# Side-chain swaps in a minibinder against the penicillinase repressor

The target was the penicillinase repressor from Bacillota.

Target sequence: MSFAMRRLPDAELEVMNAAWDCAPPAARADIERMLQDKRPMAATTVLTLLTRLVEKNFLVFEKHGRTNYYTPVVTKHDYLAFQSKRFVDKLCGGDLGVFAAALCDSGLSRSDIAELRDLLEKGGL

Starting binder sequence: NSSKYFKAYIKLEEAVIELVEEGKEEKGLELIKKYIEYFKENGDKEAKKFAKLAIFLYFILKEYMQ

Structure prediction before any mutation:
């Protein structure tokens, strides 16, 4: 069974982005420290959002002694691919004509188009 | 810093999807143009990647509106 990825609300994305910037496994305090410079949050808020990210299968949680550790199971590239597919699916709806017209009008090079296709196919980033 | 451009791009995609769902496609075009300008501002290599993606989003939305 494949994992069904979900869109993250803004506050959850901020915490997830901080987790991606930490060396895994990341202690809660390390994630909080990363957030202090960008978007300060109360410690209880960070814990709530981390719990939601675990529930959504973006992080796995491990407890070692009294310390909670988090490891991303979804990469930045995985999430970018997911979001880009949502956009394309929503606006193109499987109409290859719309997709092809947009590619032609965009002025992207053949190498740029190949990177885009890899992203949408979950083969690269 | 690649983290800020990644985050900005993700927010752009979601905001445009929301605008389309609200029937505000022209505001979506305006927002994409603003982000293309932001991504091109200072020649950052990672930002240039997101500028290209944003240009593609722009033309997808233009085609959707026709």
């Amino acid at each position: 069974m494949s994992f069904a990825m979900r869109r993250l609300p803004d506050a959850e994305l901020e915490v997830m982005n901080a987790a991606w910037d930490c060396a895994p496994p990341a202690a809660r305090a390390d994630i909080e420290r990363m957030l202090q410079d960008k978007r300060p949050m109360a410690a209880t808020t960070v814990l709530t959002l981390l719990t939601r990210l675990v529930e959504k299968n973006f992080l796995v949680f491990e407890k070692h002694g009294r310390t909670n550790y988090y490891t991303p199971v979804v990469t930045k590239h995985d999430y970018l691919a997911f979001q880009s597919k949502r956009f394309v699916d929503k606006l193109c709806g499987g109409d290859l004509g719309v997709f092809a017209a947009a590619l032609c009008d965009s002025g992207l090079s053949r190498s740029d188009i190949a990177e885009l296709r890899d992203l949408l196919e979950k083969g690269g980033l | 810093n690649s983290s800020k451009y990644f985050k900005a791009y993700i927010k752009l995609e979601e905001a445009v999807i929301e605008l389309v769902e609200e029937g505000k496609e022209e505001k979506g075009l305006e927002l994409i143009k603003k982000y293309i300008e932001y991504f091109k501002e200072n020649g950052d290599k990672e930002a240039k990647k997101f500028a290209k993606l944003a240009i593609f989003l722009y033309f997808i939305l233009k085609e959707y509106m026709q």

All structures and effects on binding here were computed, not measured, and may be mistaken.

## Candidate 1: K11R

The swap K11R, in helix 1 of the binder, was computed to be neutral. Lysine had formed a salt bridge with target E14. Arginine kept it and added another with target D10, but also came near the positive charge of target R39. Attraction and repulsion may have cancelled, and the starting design remained the parent, the best design so far.

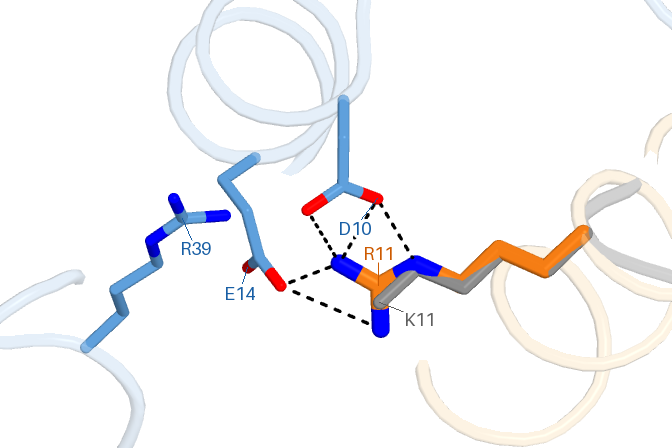
K11R beside target D10, E14 and R39, with the old side chain gray, the new one orange and target residues blue. Each close-up shows one of several predicted models, with close polar atoms joined by dashes; a bond that most other predictions lack is treated as absent in the text.

## Candidate 2: K7P, V20I and Y64I

Together, K7P and V20I in helix 1 and Y64I in helix 3 made little computed difference. Proline exchanged a salt bridge with target E14 for packing across target L13, E14 and N17. Both isoleucines rested against target L91, which the old valine had only grazed. Proline tends to strain helices, which might have offset the added packing, but the individual effects could not be separated. None was kept.

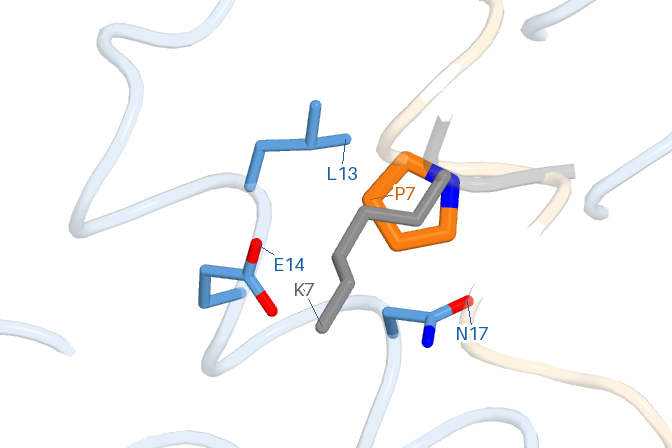
K7P with target L13, E14 and N17.

## Candidate 3: L57N

L57N, in helix 3, was favored by the calculation. Asparagine lay against target F87 just as leucine had. Elsewhere, binder I17, L53 and I60 gained contacts with target K90, L80 and F99, respectively, while binder E13 lost its hydrogen bonding to target S84. The local contact did not explain the gain, though the helices may have settled better around F87. This candidate became the parent.

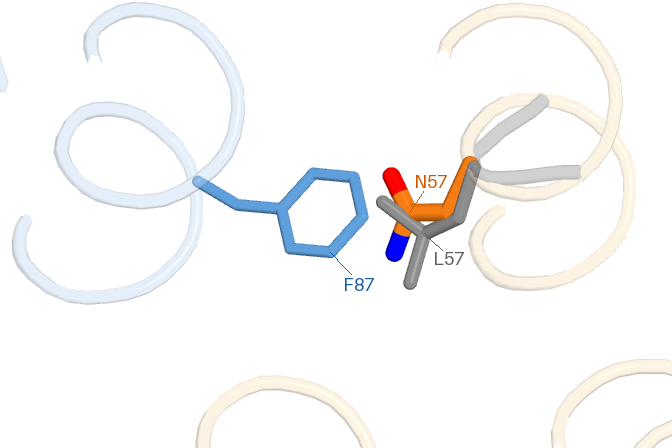
L57N next to target F87.

## Candidate 4: K11R

Repeated on the parent carrying N57, K11R was neither favored nor disfavored. Arginine again paired with target D10 as well as E14, and again approached target R39. An extra salt bridge apparently offered little so close to a like charge, and lysine stayed.

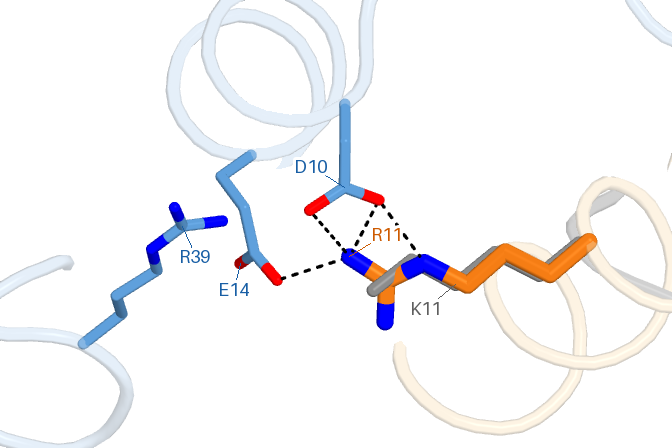
K11R among target D10, E14 and R39.

## Candidate 5: I60F

The helix 3 swap I60F was computed to be strongly unfavorable. Isoleucine had occupied a hydrophobic patch formed by target F87, L91, C92, F99 and A102. Phenylalanine touched all of these and reached target V88 and V98 too, so lost packing at this position was not the explanation. The rigid ring may have been too bulky for the space. The parent kept I60.

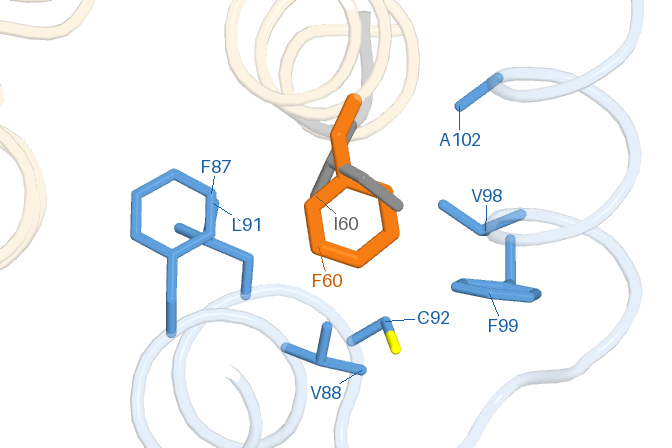
I60F with target F87, V88, L91, C92, V98, F99 and A102.

## Candidate 6: F6Y, I17K and F56Y

The combination of F6Y and I17K in helix 1 with F56Y in helix 3 was heavily disfavored by the calculation. In the parent, binder F6 had touched target W20, K76, Y79 and L80; binder I17 had met target R86, F87 and K90; and binder F56 had lain against target F99, A102, L103 and L116.

The candidate could not be placed reliably on the target and was dropped. A lysine near positive residues, or a hydroxyl in a hydrophobic patch, could have been costly, but no swap was isolated.

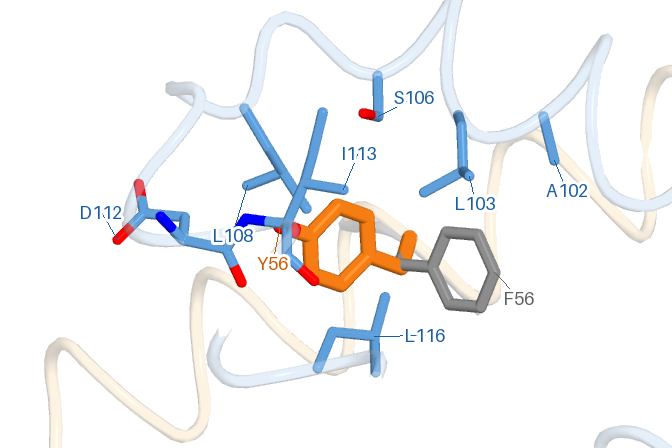
F56Y laid onto the parent's pose, near target A102, L103, L108 and L116.

## Candidate 7: N57Y

N57Y was strongly disfavored by the calculation. Where asparagine had touched only target F87, tyrosine also packed against target S84 and V88 and hydrogen-bonded to S84. These added contacts did not account for the decline. Since both leucine and asparagine fared better, the ring plausibly crowded this part of helix 3 against the target. N57 stayed.

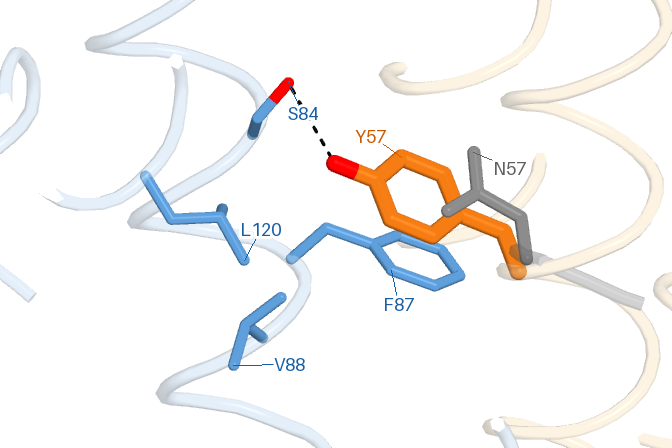
N57Y with target S84, F87, V88 and L120.

## Candidate 8: N57W

The swap N57W was computed to be highly unfavorable. No dependable model of the complex emerged, so tryptophan's contacts were unknown. The result fitted the idea of limited room beside target F87, and the parent was unchanged.

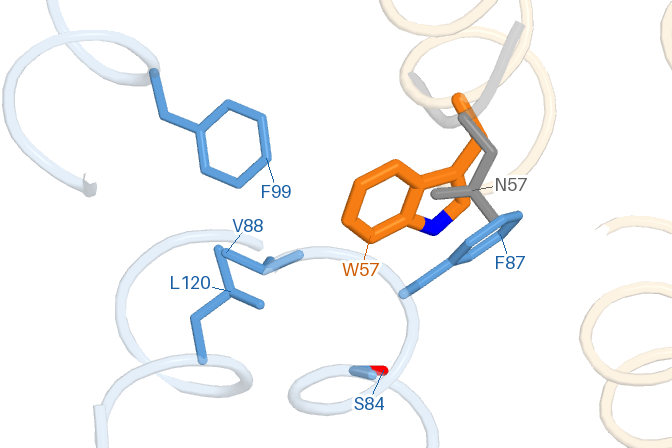
N57W with target S84, F87, V88, F99 and L120.

## Candidate 9: F6Q

On its own, F6Q was sharply disfavored by the calculation. Phenylalanine had nestled among target W20, K76, Y79 and L80, whereas the glutamine candidate had no trustworthy placement. A flexible, polar amide probably could not replace a ring on this largely nonpolar surface. The swap was discarded.

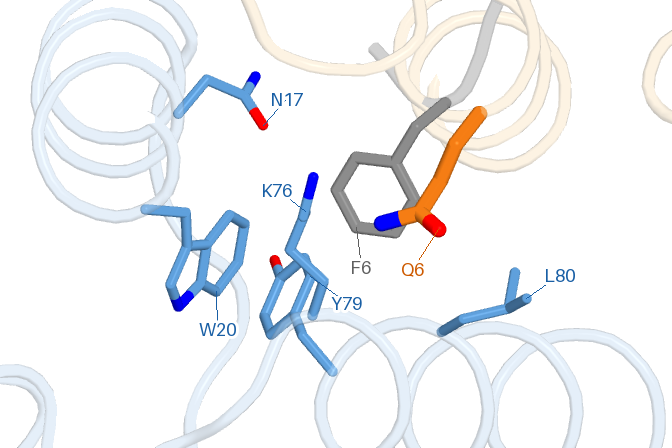
F6Q near target N17, W20, K76, Y79 and L80.

## Candidate 10: K7L

K7L, in helix 1, was computed to be favorable. Leucine gave up lysine's salt bridge with target E14 and settled against target L13 and N17, while binder F6 lost contact with target Y79. Exposed salt bridges often contribute little, so nonpolar packing may have been worth more here. Leucine also suits a helix better than the proline tried earlier. The new parent carried K7L and L57N.

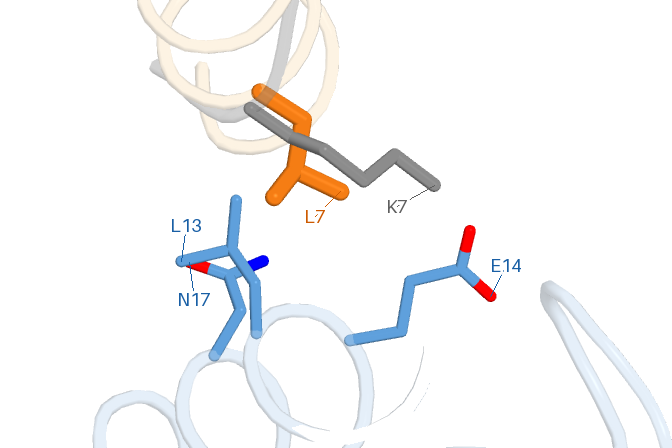
K7L beside target L13, E14 and N17.

## Candidate 11: F56L

The calculation was essentially indifferent to F56L. Leucine preserved the packing against target F99, A102 and L103 but no longer reached target L116. Binder L53 picked up that contact, and binder K52 gained a salt bridge with target E115. The ring thus seemed dispensable, perhaps because neighbors compensated, but the parent retained F56.

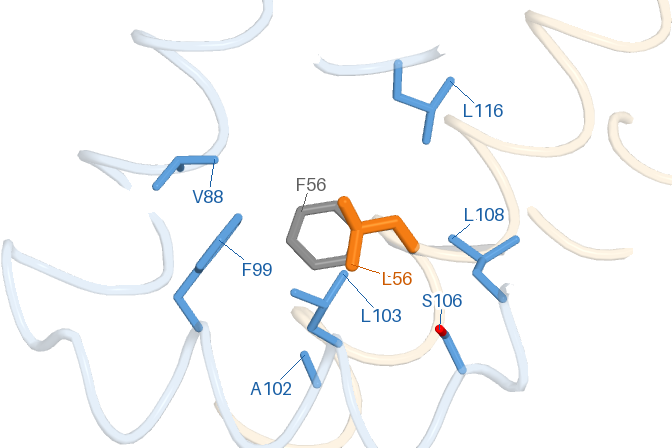
F56L with target residues including F99, A102, L103 and L116.

## Candidate 12: K52R, N57Y and F59R

The helix 3 swaps K52R, N57Y and F59R were jointly computed to be very unfavorable. Binder R52 kept the salt bridge to target D112 and added one to E115, and binder Y57 touched target F87 and V88. Binder R59 merely brushed target S106, where phenylalanine had covered A102, D105 and S106. That lost packing may have hurt, but N57Y had already done badly alone and could have sufficed. The parent stood.

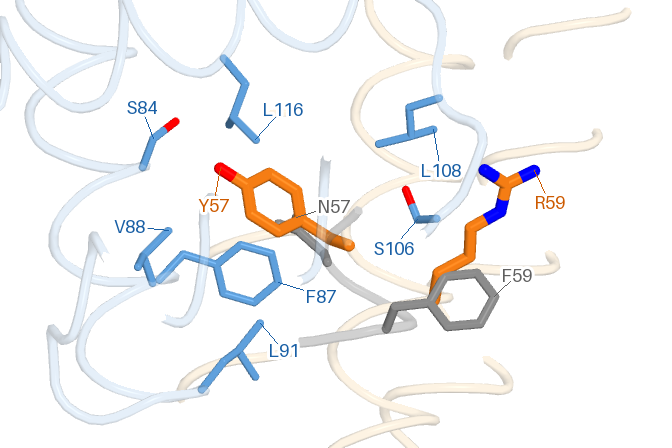
F59R and N57Y with target residues including S84, F87, V88 and S106.

## Candidate 13: L7F, E13R and E14Q

Combining L7F, E13R and E14Q in binder helix 1 was strongly disfavored by the calculation. Binder F7 retained leucine's contacts and added target E14, while binder R13 stayed on target F87 and hydrogen-bonded to target S84 and the L125 backbone. Binder Q14 lost the salt bridges that glutamate had made with target R7 and R86. Removing acids and adding a base near these arginines probably spoiled the charge match, although the swaps were not tested separately. None was carried forward.

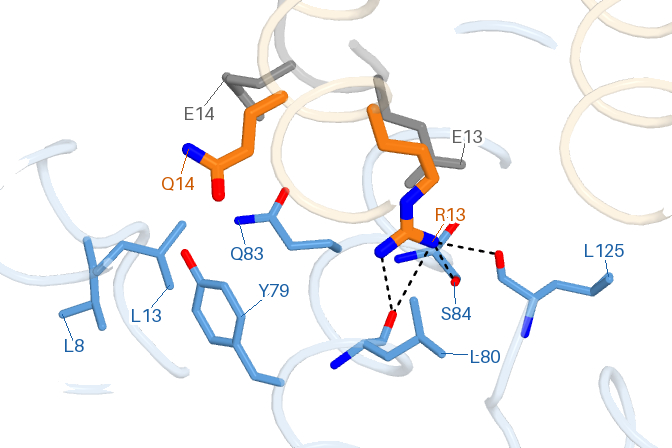
E14Q and E13R with target residues including Y79, Q83, S84 and L125.

## Candidate 14: Y64R

Near the end of helix 3, Y64R was favored by the calculation. Arginine maintained tyrosine's packing against target L91 and added a hydrogen bond to that residue's backbone, while binder F6 regained target Y79. Backbone carbonyls near the end of a target helix are often free to accept hydrogen bonds, which may explain the preference. R64 joined L7 and N57 in the parent.

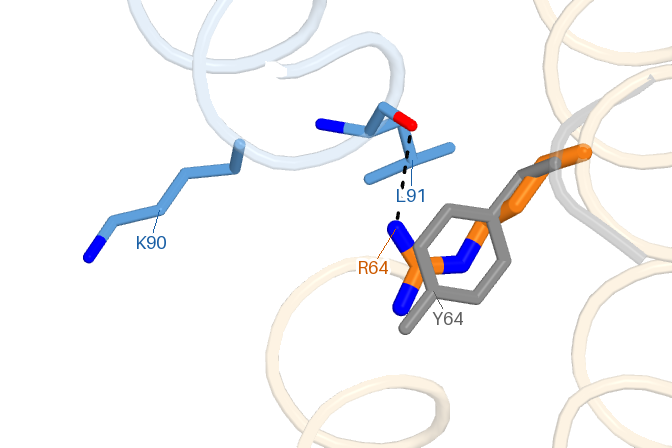
Y64R beside target K90 and L91.

## Candidate 15: F6I, V20L and F56W

As a group, F6I, V20L and F56W were computed to be strongly unfavorable. Binder I6 touched target K76, H77 and L80 but lost W20 and Y79. Binder L20 reached target K90 as well as L91, while binder W56 made no consistent contact with the target. Weakened packing at both former phenylalanine sites was a plausible cause, though the share of each was unknown. The candidate was set aside.

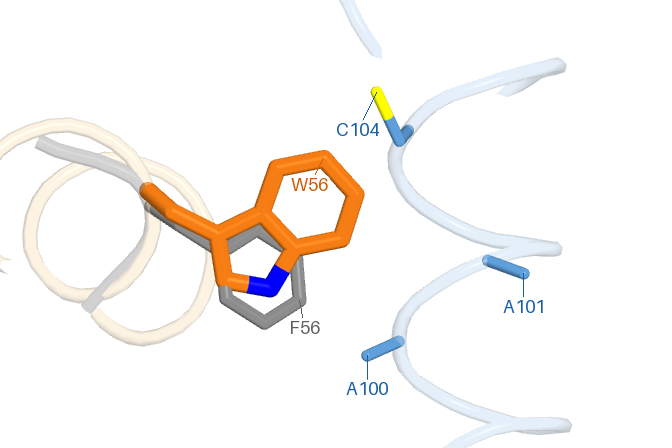
F56W, with the old binder laid onto the new pose, near target A100, A101 and C104.

## Candidate 16: F6Y, E13L and I60L

The set F6Y, E13L and I60L was favored by the calculation. Binder Y6 kept target W20 and K76, let go of Y79 and L80, and hydrogen-bonded to the K76 backbone. Binder L13 met target Q83 and F87 as glutamate had, but without a charge. Binder L60 stayed in its hydrophobic patch, gaining target V88 and V98 and losing F99.

A better nonpolar fit around target F87 may have helped, but no single swap could take the credit. All three were kept.

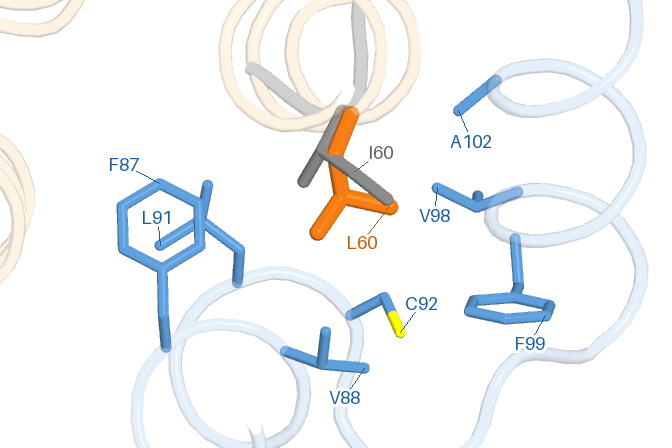
I60L with target F87, V88, L91, C92, V98, F99 and A102.

## The resulting design

Candidate 16 was the best overall, carrying F6Y, K7L, E13L, L57N, I60L and Y64R. It was computed to be far more favorable than the starting design, and its interface was predicted with confidence.

Final binder sequence: NSSKYYLAYIKLLEAVIELVEEGKEEKGLELIKKYIEYFKENGDKEAKKFAKLAIFNYFLLKERMQ

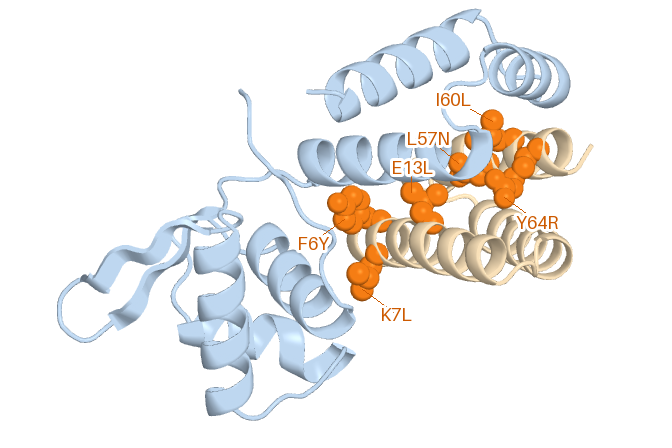
The whole final complex, with the target pale blue, the binder pale orange and side chains that differ from the start as orange spheres.

## What this target wanted from a binder

On binder helix 1, the predictions favored an aromatic ring at position 6 against target W20 and K76, and leucine over lysine at position 7. In the best design, nonpolar binder residues 13, 16 and 17 gathered around target F87. Binder E14 paired with target R7 and R86, and binder E21 with target K90, though these acids were not tested individually.

On helix 3, the predictions favored a compact asparagine at position 57, an aliphatic side chain at 60, and arginine at 64 reaching the backbone of target L91. Phenylalanine or leucine served at 56, against target F99, A102 and L103.

The clearest things to avoid were aromatic rings at binder positions 57 and 60, even when they added contacts, and glutamine at 6. Positive charges at 13, 17 or 59, loss of the acid at 14, and tyrosine or tryptophan at 56 were also suspect, but appeared only within combinations that the predictions disfavored.